The target was a pseudouridine synthase RsuA/RluA-like domain-containing protein from Candidatus Magasanikbacteria, possibly a single domain of it: METKPQKNPKIYIALNKPVDYSVSTDGEQNLLVSDLIIKENYAGNYNKDLNAKDYFINAPDKDSEGLAILTNDQGASAWFARLYCEYELTIGRPLIRDAKKVLEAGMNIDGEFFPGIKIKREFNKGKRTIITINLKGKETRIRRMFGRLGYNISIIRRTKIGKLKLGTLPVGKWQLAKKEEVV

The starting binder was a 125-residue nanobody: QVQLVESGGGSVQAGGSLRLSCAASGSTSRIAMMGWFRQAPGKEREGVAALILHTRKTYYADSVKGRFTVSLDNAKNTVYLQMNSLKPEDTALYYCAADDRAPKNLLEPENYAYWGQGTQVTVSA

Here is the predicted structure of the unmutated complex.
């Protein structure tokens, strides 16, 4: 570093996270989201080398997949906390009306209130149902709320963070974004 | 479904080298890991080397560390095993395997759903 502070360019990375990758180790994990930011995984027309060590990371949970953000923007924790994210969920049967009402109203689980989840779309195909939801806050409440109502979720995929869509970004690949495309 | 086709096996004298290839085809977009396994006559199948596709991280059995190298040609969905300084005890039928999940132990055969038919490696004294 120079003797005077220099403005570091703020970099924003969109990643399509595979299942089984985590943000940090809990002593058992060998698969880190940050390890995916290698030049071979850049989704552009040419390789791009970028060191994302120590970046802020917000990614789908280990058992989930889809859109993650990595950034050296020191304000990211604060502005991310205000964003809504979209998820596609795959479940084995349609939501019955009473379950949808409970999910949208919110639920008490083990003495904790979980705010409602907005159901944006439901599409039925054979024995599978694809549900698009919008929520703010921790992803872990999705599995807990659906699970309490007897719905096992086979796939959770984050498809949107704020304004930023996952789009056609392939699994395990990353690309650059601008703050204005997210917030 | 995923299909795995091994090639590159053969006979070589001790100290020699061979390079095995495993080409993956079919529904390969969700493959997370690929590995090499071997089975000698009268022995159980054992893990040799494995690779996590998305990070290129590699894992090796202690018996082959420093001698074998696993690598990936991502454009061709092909994994290689470069085997150097071969020993008679490396003689075995070598299998390629793949799975959609990358669990903690990548050298355990039970963690792999897809398997090739195998290619024979014979190392003479």
């Amino acid at each position: 570093m120079e003797t005077k502070p220099q403005k570091n360019p703020k970099i924003y990375i969109a990643l399509n996270k595979p299942v089984d990758y985590s943000v940090s180790t809990d002593g058992e994990q060998n698969l880190l989201v940050s390890d995916l930011i290698i030049k071979e995984n850049y989704a552009g027309n040419y390789n791009k080398d970028l060191n994302a060590k120590d970046y802020f990371i917000n990614a789908p949970d280990k058992d989930s997949e889809g859109l993650a953000i990595l950034t050296n923007d020191q304000g990211a924790s604060a502005w991310f906390a205000r964003l809504y994210c979209e998820y596609e969920l795959t479940i084995g049967r349609p939501l019955i009306r009473d379950a949808k009402k409970v999910l949208e109203a919110g639920m008490n689980i083990d003495g904790e209130f979980f705010p409602g989840i907005k159901i944006k779309r439901e599409f039925n195909k054979g024995k599978r149902t694809i549900i698009t939801i919008n929520l703010k806050g921790k992803e872990t409440r999705i599995r807990r709320m659906f699970g309490r109502l007897g719905y096992n979720i086979s796939i959770i995929r984050r498809t949107k963070i704020g304004k930023l869509k996952l789009g056609t970004l392939p699994v395990g690949k990353w690309q650059l974004a601008k703050k204005e495309e997210v917030v | 479904q995923v299909q795995l086709v091994e090639s590159g096996g053969g006979s070589v004298q001790a100290g020699g080298s061979l390079r095995l290839s495993c080409a993956a085809s079919g529904s390969t977009s969700r493959i997370a890991m690929m590995g090499w396994f071997r089975q000698a006559p009268g022995k159980e199948r054992e893990g040799v080397a494995a690779l996590i596709l998305h990070t290129r991280k590699t894992y090796y059995a202690d018996s082959v560390k420093g001698r074998f190298t696993v690598s990936l040609d991502n454009a061709k969905n092909t994994v290689y095993l470069q085997m150097n300084s071969l020993k008679p005890e490396d003689t075995a039928l070598y299998y390629c395997a793949a799975d959609d999940r990358a669990p903690k132990n990548l050298l355990e055969p039970e963690n792999y759903a897809y398997w090739g038919q195998g290619t024979q490696v014979t190392v003479s004294a």

The site on the target was mostly loop: P18, V19, D20, Y21, Q29, L31, I38, D63, E65 and V171. Helices contributed D35, L36, E40 and N41, and strands contributed R157 and G172. Numbering runs sequentially along each chain, without an antibody scheme.

Every structure and every change in binding described here was predicted, not measured. Each design was compared with the parent sequence, meaning the best one so far. The first parent was the starting nanobody, which could not be placed reliably on the target.

With R30Y+R101S, the predicted association with the target deteriorated. These mutations removed positive charge from CDR1 and CDR3, substituting an aromatic ring and a small hydroxyl group. Neither design had a dependable binding mode, so no contact could explain the decline.

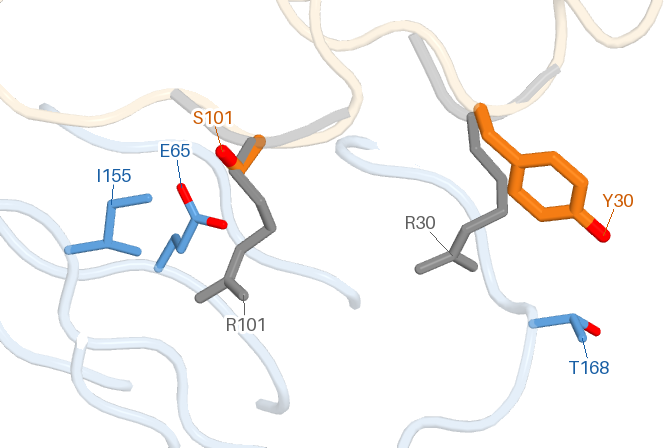
R30Y+R101S near target E65, I155 and T168, with the old binder overlaid on the new pose; close-ups show old side chains in gray, new ones in orange and target residues in blue. Each close-up shows one of several predicted models, with close polar atoms joined by dashes; some don't hold up in repeat predictions, and the text doesn't count them.

The H54T+A102P variant was predicted to lose affinity. Threonine replaced a ring in CDR2 with a smaller, branched group, while proline restricted the CDR3 backbone and removed an amide hydrogen. The placement remained uncertain, and the two effects could not be separated.

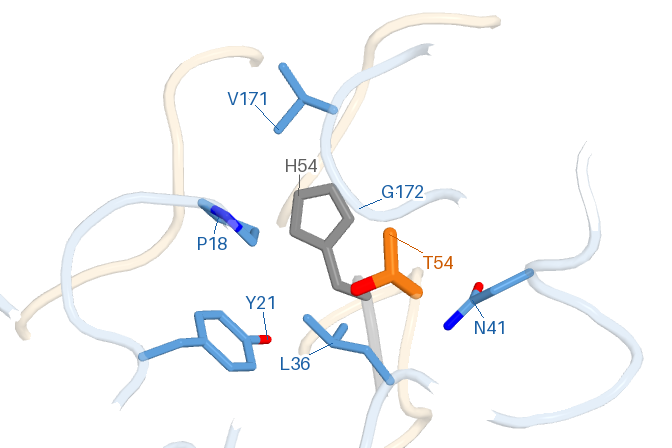
H54T with target P18, Y21, L36, N41, V171 and G172.

The prediction for K104F was that binding went down. Exchanging a flexible, charged CDR3 side chain for a hydrophobic ring did not settle the nanobody on the target, leaving no trustworthy contacts to interpret.

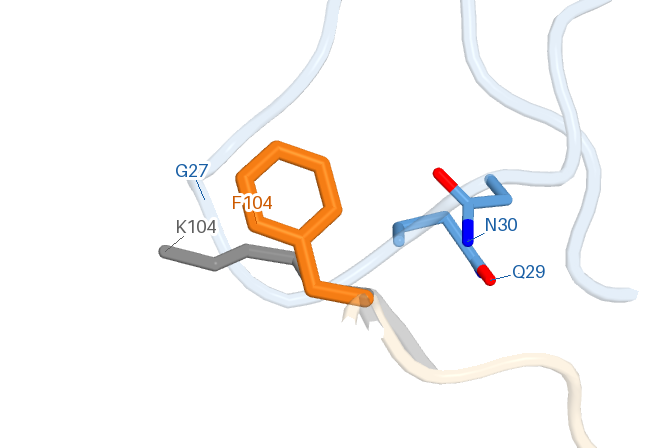
K104F near target G27, Q29 and N30, with the old binder overlaid on the new pose.

For R30H+K104R, the model expected binding to fall. CDR1 received a shorter, mostly neutral side chain, while CDR3 kept its charge in a broader group. The binding geometry was again unresolved.

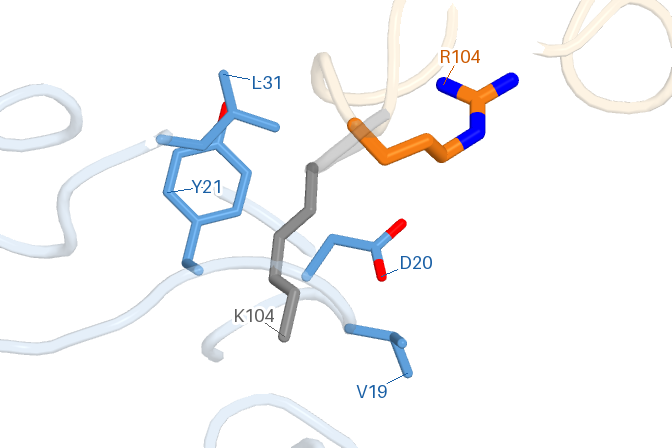
K104R near target V19, D20, Y21 and L31, with the old binder overlaid on the new pose.

Next came T55P, which was predicted to reduce binding. Proline removed a hydroxyl group and constrained CDR2, but without a reliable complex the cause stayed unknown. The starting sequence remained the parent.

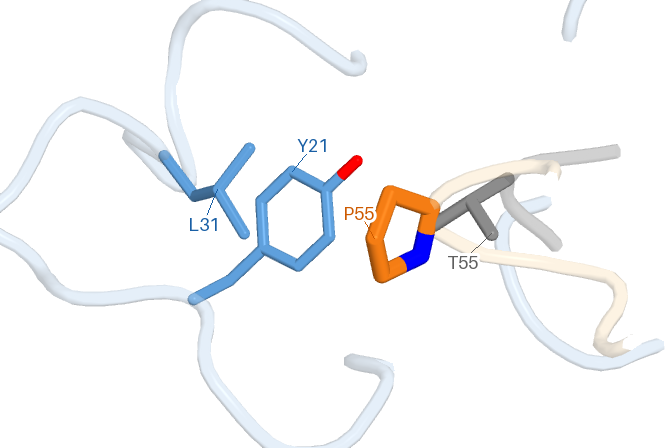
T55P near target Y21 and L31, with the old binder overlaid on the new pose.

The I52D variant was a far better predicted binder than the parent sequence. The nanobody now adopted a well-defined pose, in which the new CDR2 aspartate formed a hydrogen bond with target Y21. Isoleucine has no polar side-chain atoms, so a short hydrogen-bond acceptor plausibly suited this spot better. Binder H54, T55, K57 and A102 also met the target in this pose. I52D was carried forward.

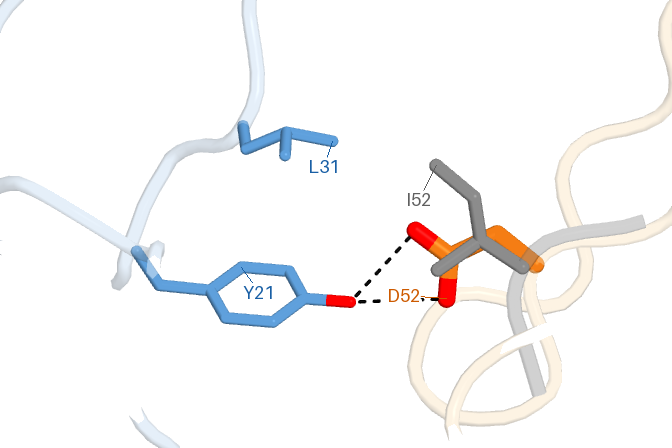
I52D with target Y21 and L31.

With D52Q+A102M, the modelled association deteriorated sharply. In the parent, binder D52 hydrogen-bonded to target Y21, while binder A102 rested against that same tyrosine and made a backbone hydrogen bond to target D20. The variant lost its defined pose. Both replacements were longer and may have crowded this area, although either could have been responsible.

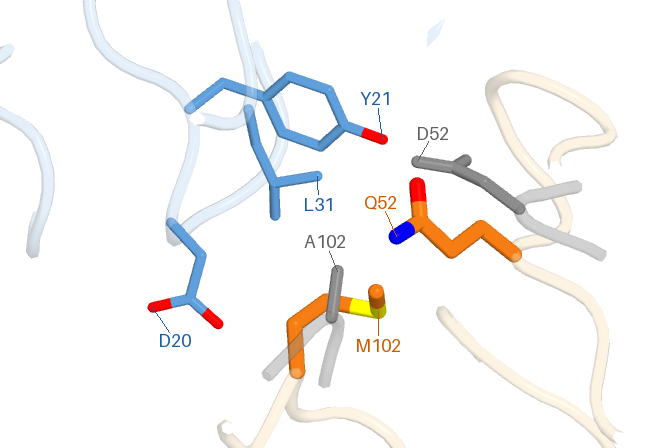
D52Q+A102M with target D20, Y21 and L31.

The T55Y+K57N variant was predicted to lose much of the parent's affinity. Both original CDR2 residues had engaged target D35, T55 through close contact and K57 through a salt bridge. Asparagine could not supply the positive charge, and tyrosine needed much more room than threonine. Together they left the nanobody without a reliable placement.

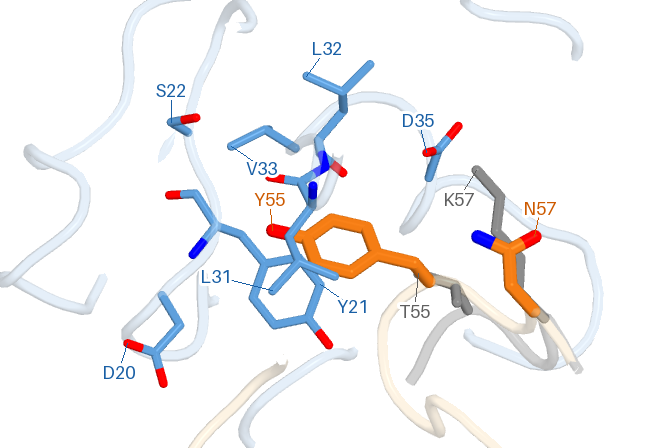
T55Y+K57N overlaid on the earlier design's pose, near target residues including Y21, L31 and D35.

The computed call for M33I+H54F was that binding went up. Position 33 in CDR1 had no persistent target contact with either residue. In CDR2, H54 had nestled among target P18, Y21, L36 and V171, with its backbone hydrogen-bonded to target N41. Phenylalanine preserved all of this and also reached target G172. An unfavorable approach between binder R56 and target K173, both positive, disappeared too. A nonpolar ring probably suited the largely hydrophobic pocket, though M33I might have contributed indirectly. Both mutations entered the parent sequence.

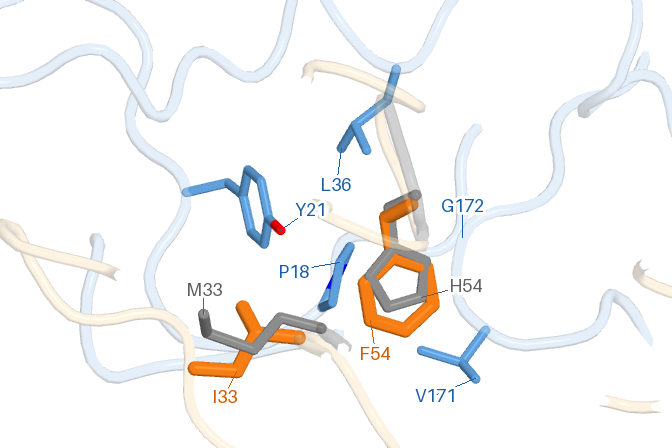
M33I+H54F with target P18, Y21, L36, V171 and G172.

For Y59E+P103G, the model expected binding to rise. Y59 in CDR2 had only grazed target N30, and glutamate found no lasting partner. Position 103 in CDR3 brushed target L31 before and after, while binder R101 lost its contact with target V19. These contacts did not explain the gain, but both mutations were carried forward.

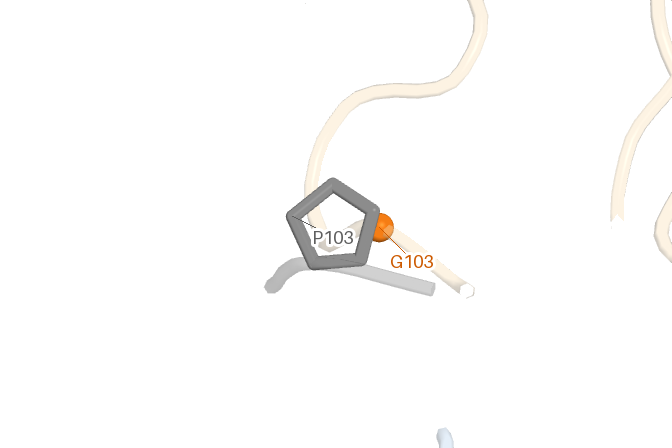
P103G, with no target residue close enough to be drawn.

D100R+G103Y came next and was predicted to enhance binding. Neither aspartate nor arginine at CDR3 position 100 touched the target consistently, and Y103 only skimmed target L31, as glycine had. The charge reversal might have helped near an acidic surface, or tyrosine might have steadied the loop, but the contacts established neither. This design became the parent sequence.

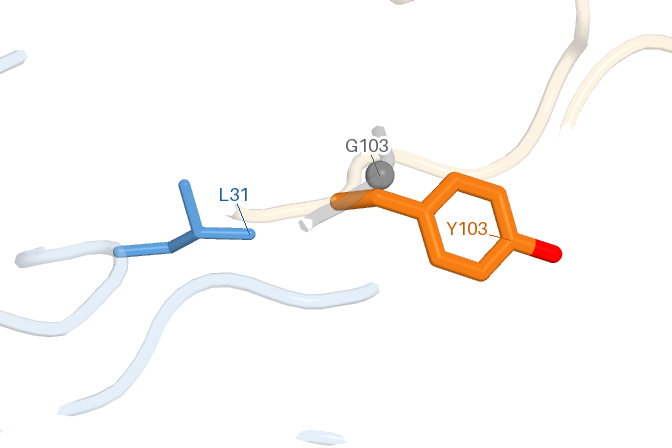
G103Y with target L31.

The R101K variant was a worse predicted binder than the parent sequence. In CDR3, arginine had both lain against target D20 and formed a salt bridge with it. Lysine kept the bridge but lost the close packing. This single mutation suggested that arginine's broad, flat guanidinium group offered something beyond charge. R101 was retained.

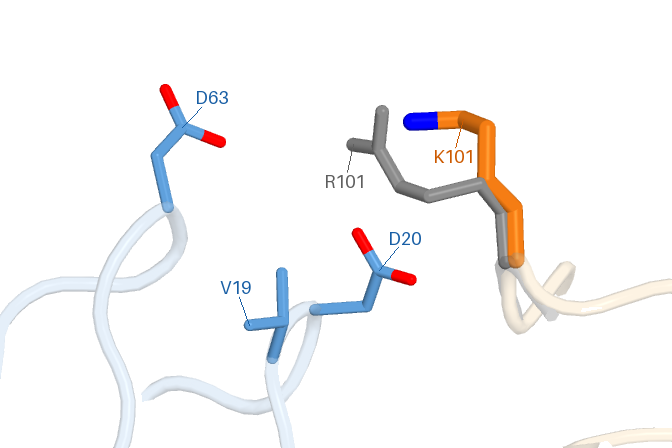
R101K with target V19, D20 and D63.

With R30K+T55I, the predicted association deteriorated greatly. Binder K30 preserved arginine's salt bridge to target E65 and avoided its proximity to the positive target R157. Binder I55 extended threonine's contact with target D35 to include Y21 and L36. Its neighbors, however, suffered: binder K57 lost both its packing and its salt bridge with target D35, and binder R56 lost contact with target E40 and lay near target K173. The larger isoleucine may have displaced CDR2, though R30K could have shared the blame. The new hydrophobic contacts did not rescue the design.

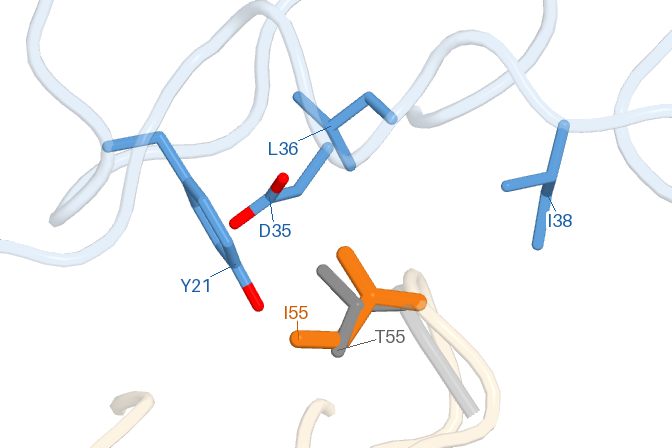
T55I with target Y21, D35, L36 and I38.

The K57E+Y103I variant was expected to lose a great deal of affinity. Binder position 57 went from a salt bridge and close contact with target D35 to no stable contact, as would be expected of two acids repelling each other. I103 remained at the fringe of target L31. Elsewhere, binder R101 let go of target D20, and binder R56 lost target E40 and approached target K173. A new contact between binder K104 and target L31 did not compensate. The charge reversal was the likelier cause, although it was not tested alone.

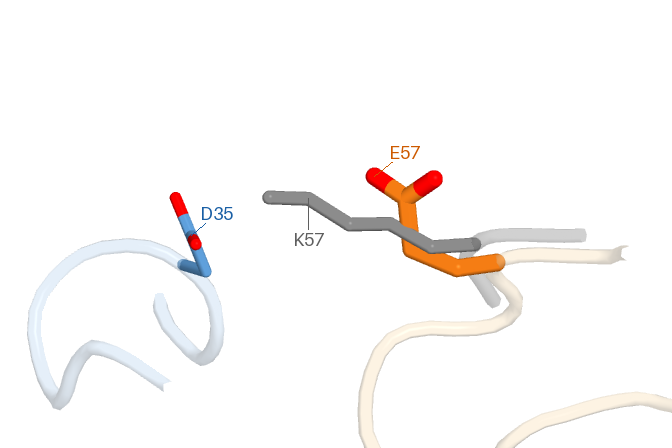
K57E with target D35.

For K57Y+K104T, the computed call was that binding went steeply down. Tyrosine at binder position 57 kept none of lysine's interactions with target D35. In CDR3, K104 had made only glancing contact with target Q29 and L31, whereas threonine sat more firmly against target N30 and L31. That closer fit apparently could not offset the missing salt bridge. Neutral polar, acidic and aromatic replacements for K57 had now all accompanied large predicted losses.

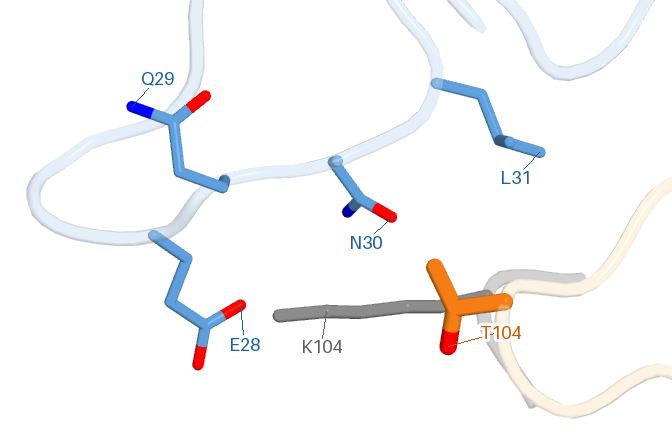
K104T with target E28, Q29, N30 and L31.

For R30K+D52A, the model expected binding to fall. Binder K30 again kept the salt bridge to target E65, and this time also touched target V171. Alanine at binder position 52 gave up the hydrogen bond to target Y21, and binder K57 lost its packing against target D35. The complex still had a defined pose, so in this background the hydrogen bond appeared helpful but not indispensable. The share due to R30K remained unknown.

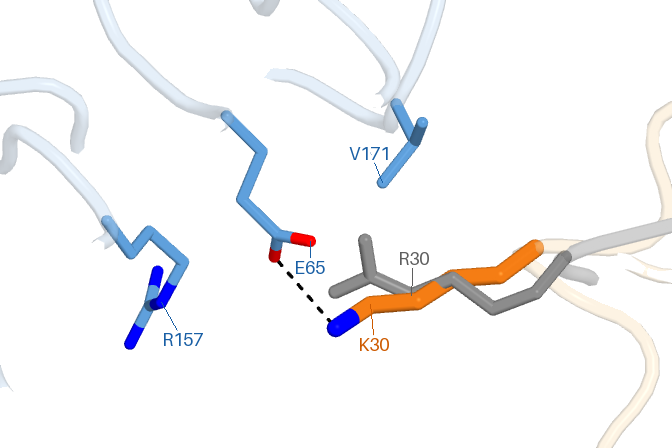
R30K with target E65, R157 and V171.

The best design overall was the one produced by D100R+G103Y. Relative to the start it carried M33I+I52D+H54F+Y59E+D100R+P103Y, had a well-defined modelled interface, and was predicted to bind far better.

Its sequence was: QVQLVESGGGSVQAGGSLRLSCAASGSTSRIAIMGWFRQAPGKEREGVAALDLFTRKTEYADSVKGRFTVSLDNAKNTVYLQMNSLKPEDTALYYCAADRRAYKNLLEPENYAYWGQGTQVTVSA

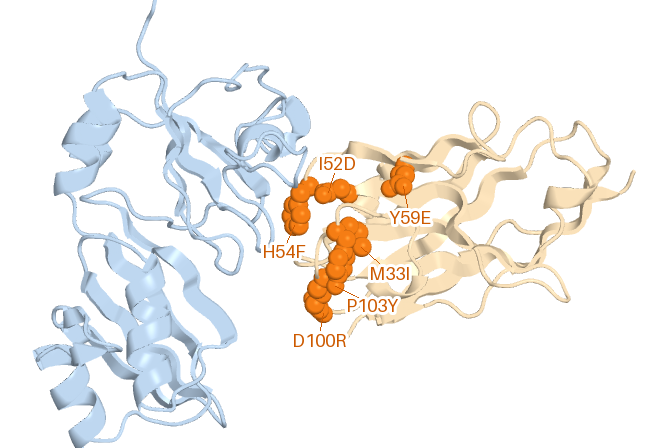
The whole final complex, with the target in pale blue, the binder in pale orange and side chains that differ from the start as orange spheres.

The predictions favored a binder whose CDR2 covered the area around target Y21 and D35. They preferred a short hydrogen-bond acceptor, aspartate, at binder position 52, and a nonpolar ring, phenylalanine, at 54, among target P18, Y21, L36, V171 and G172. Target D35 was best served by a small threonine at 55 and a positive lysine at 57, with binder R56 resting against target I38 and E40. In CDR3, they favored arginine at 101 against target D20, followed by a small alanine that fitted beside target Y21 and hydrogen-bonded to D20 through its backbone. In CDR1, R30 supplied a positive partner for target E65. The changes at binder positions 33, 59, 100 and 103 belonged to improved designs but had no clear role in direct contact.

The predictions argued against removing the positive charge at binder position 57, enlarging 52, 55 or 102, and treating lysine as equivalent to arginine at 101. Apart from the last, these warnings came from paired mutations and were less certain for any one position. Overall, they favored keeping the salt bridges to target D35 and D20 over gaining extra contacts nearby.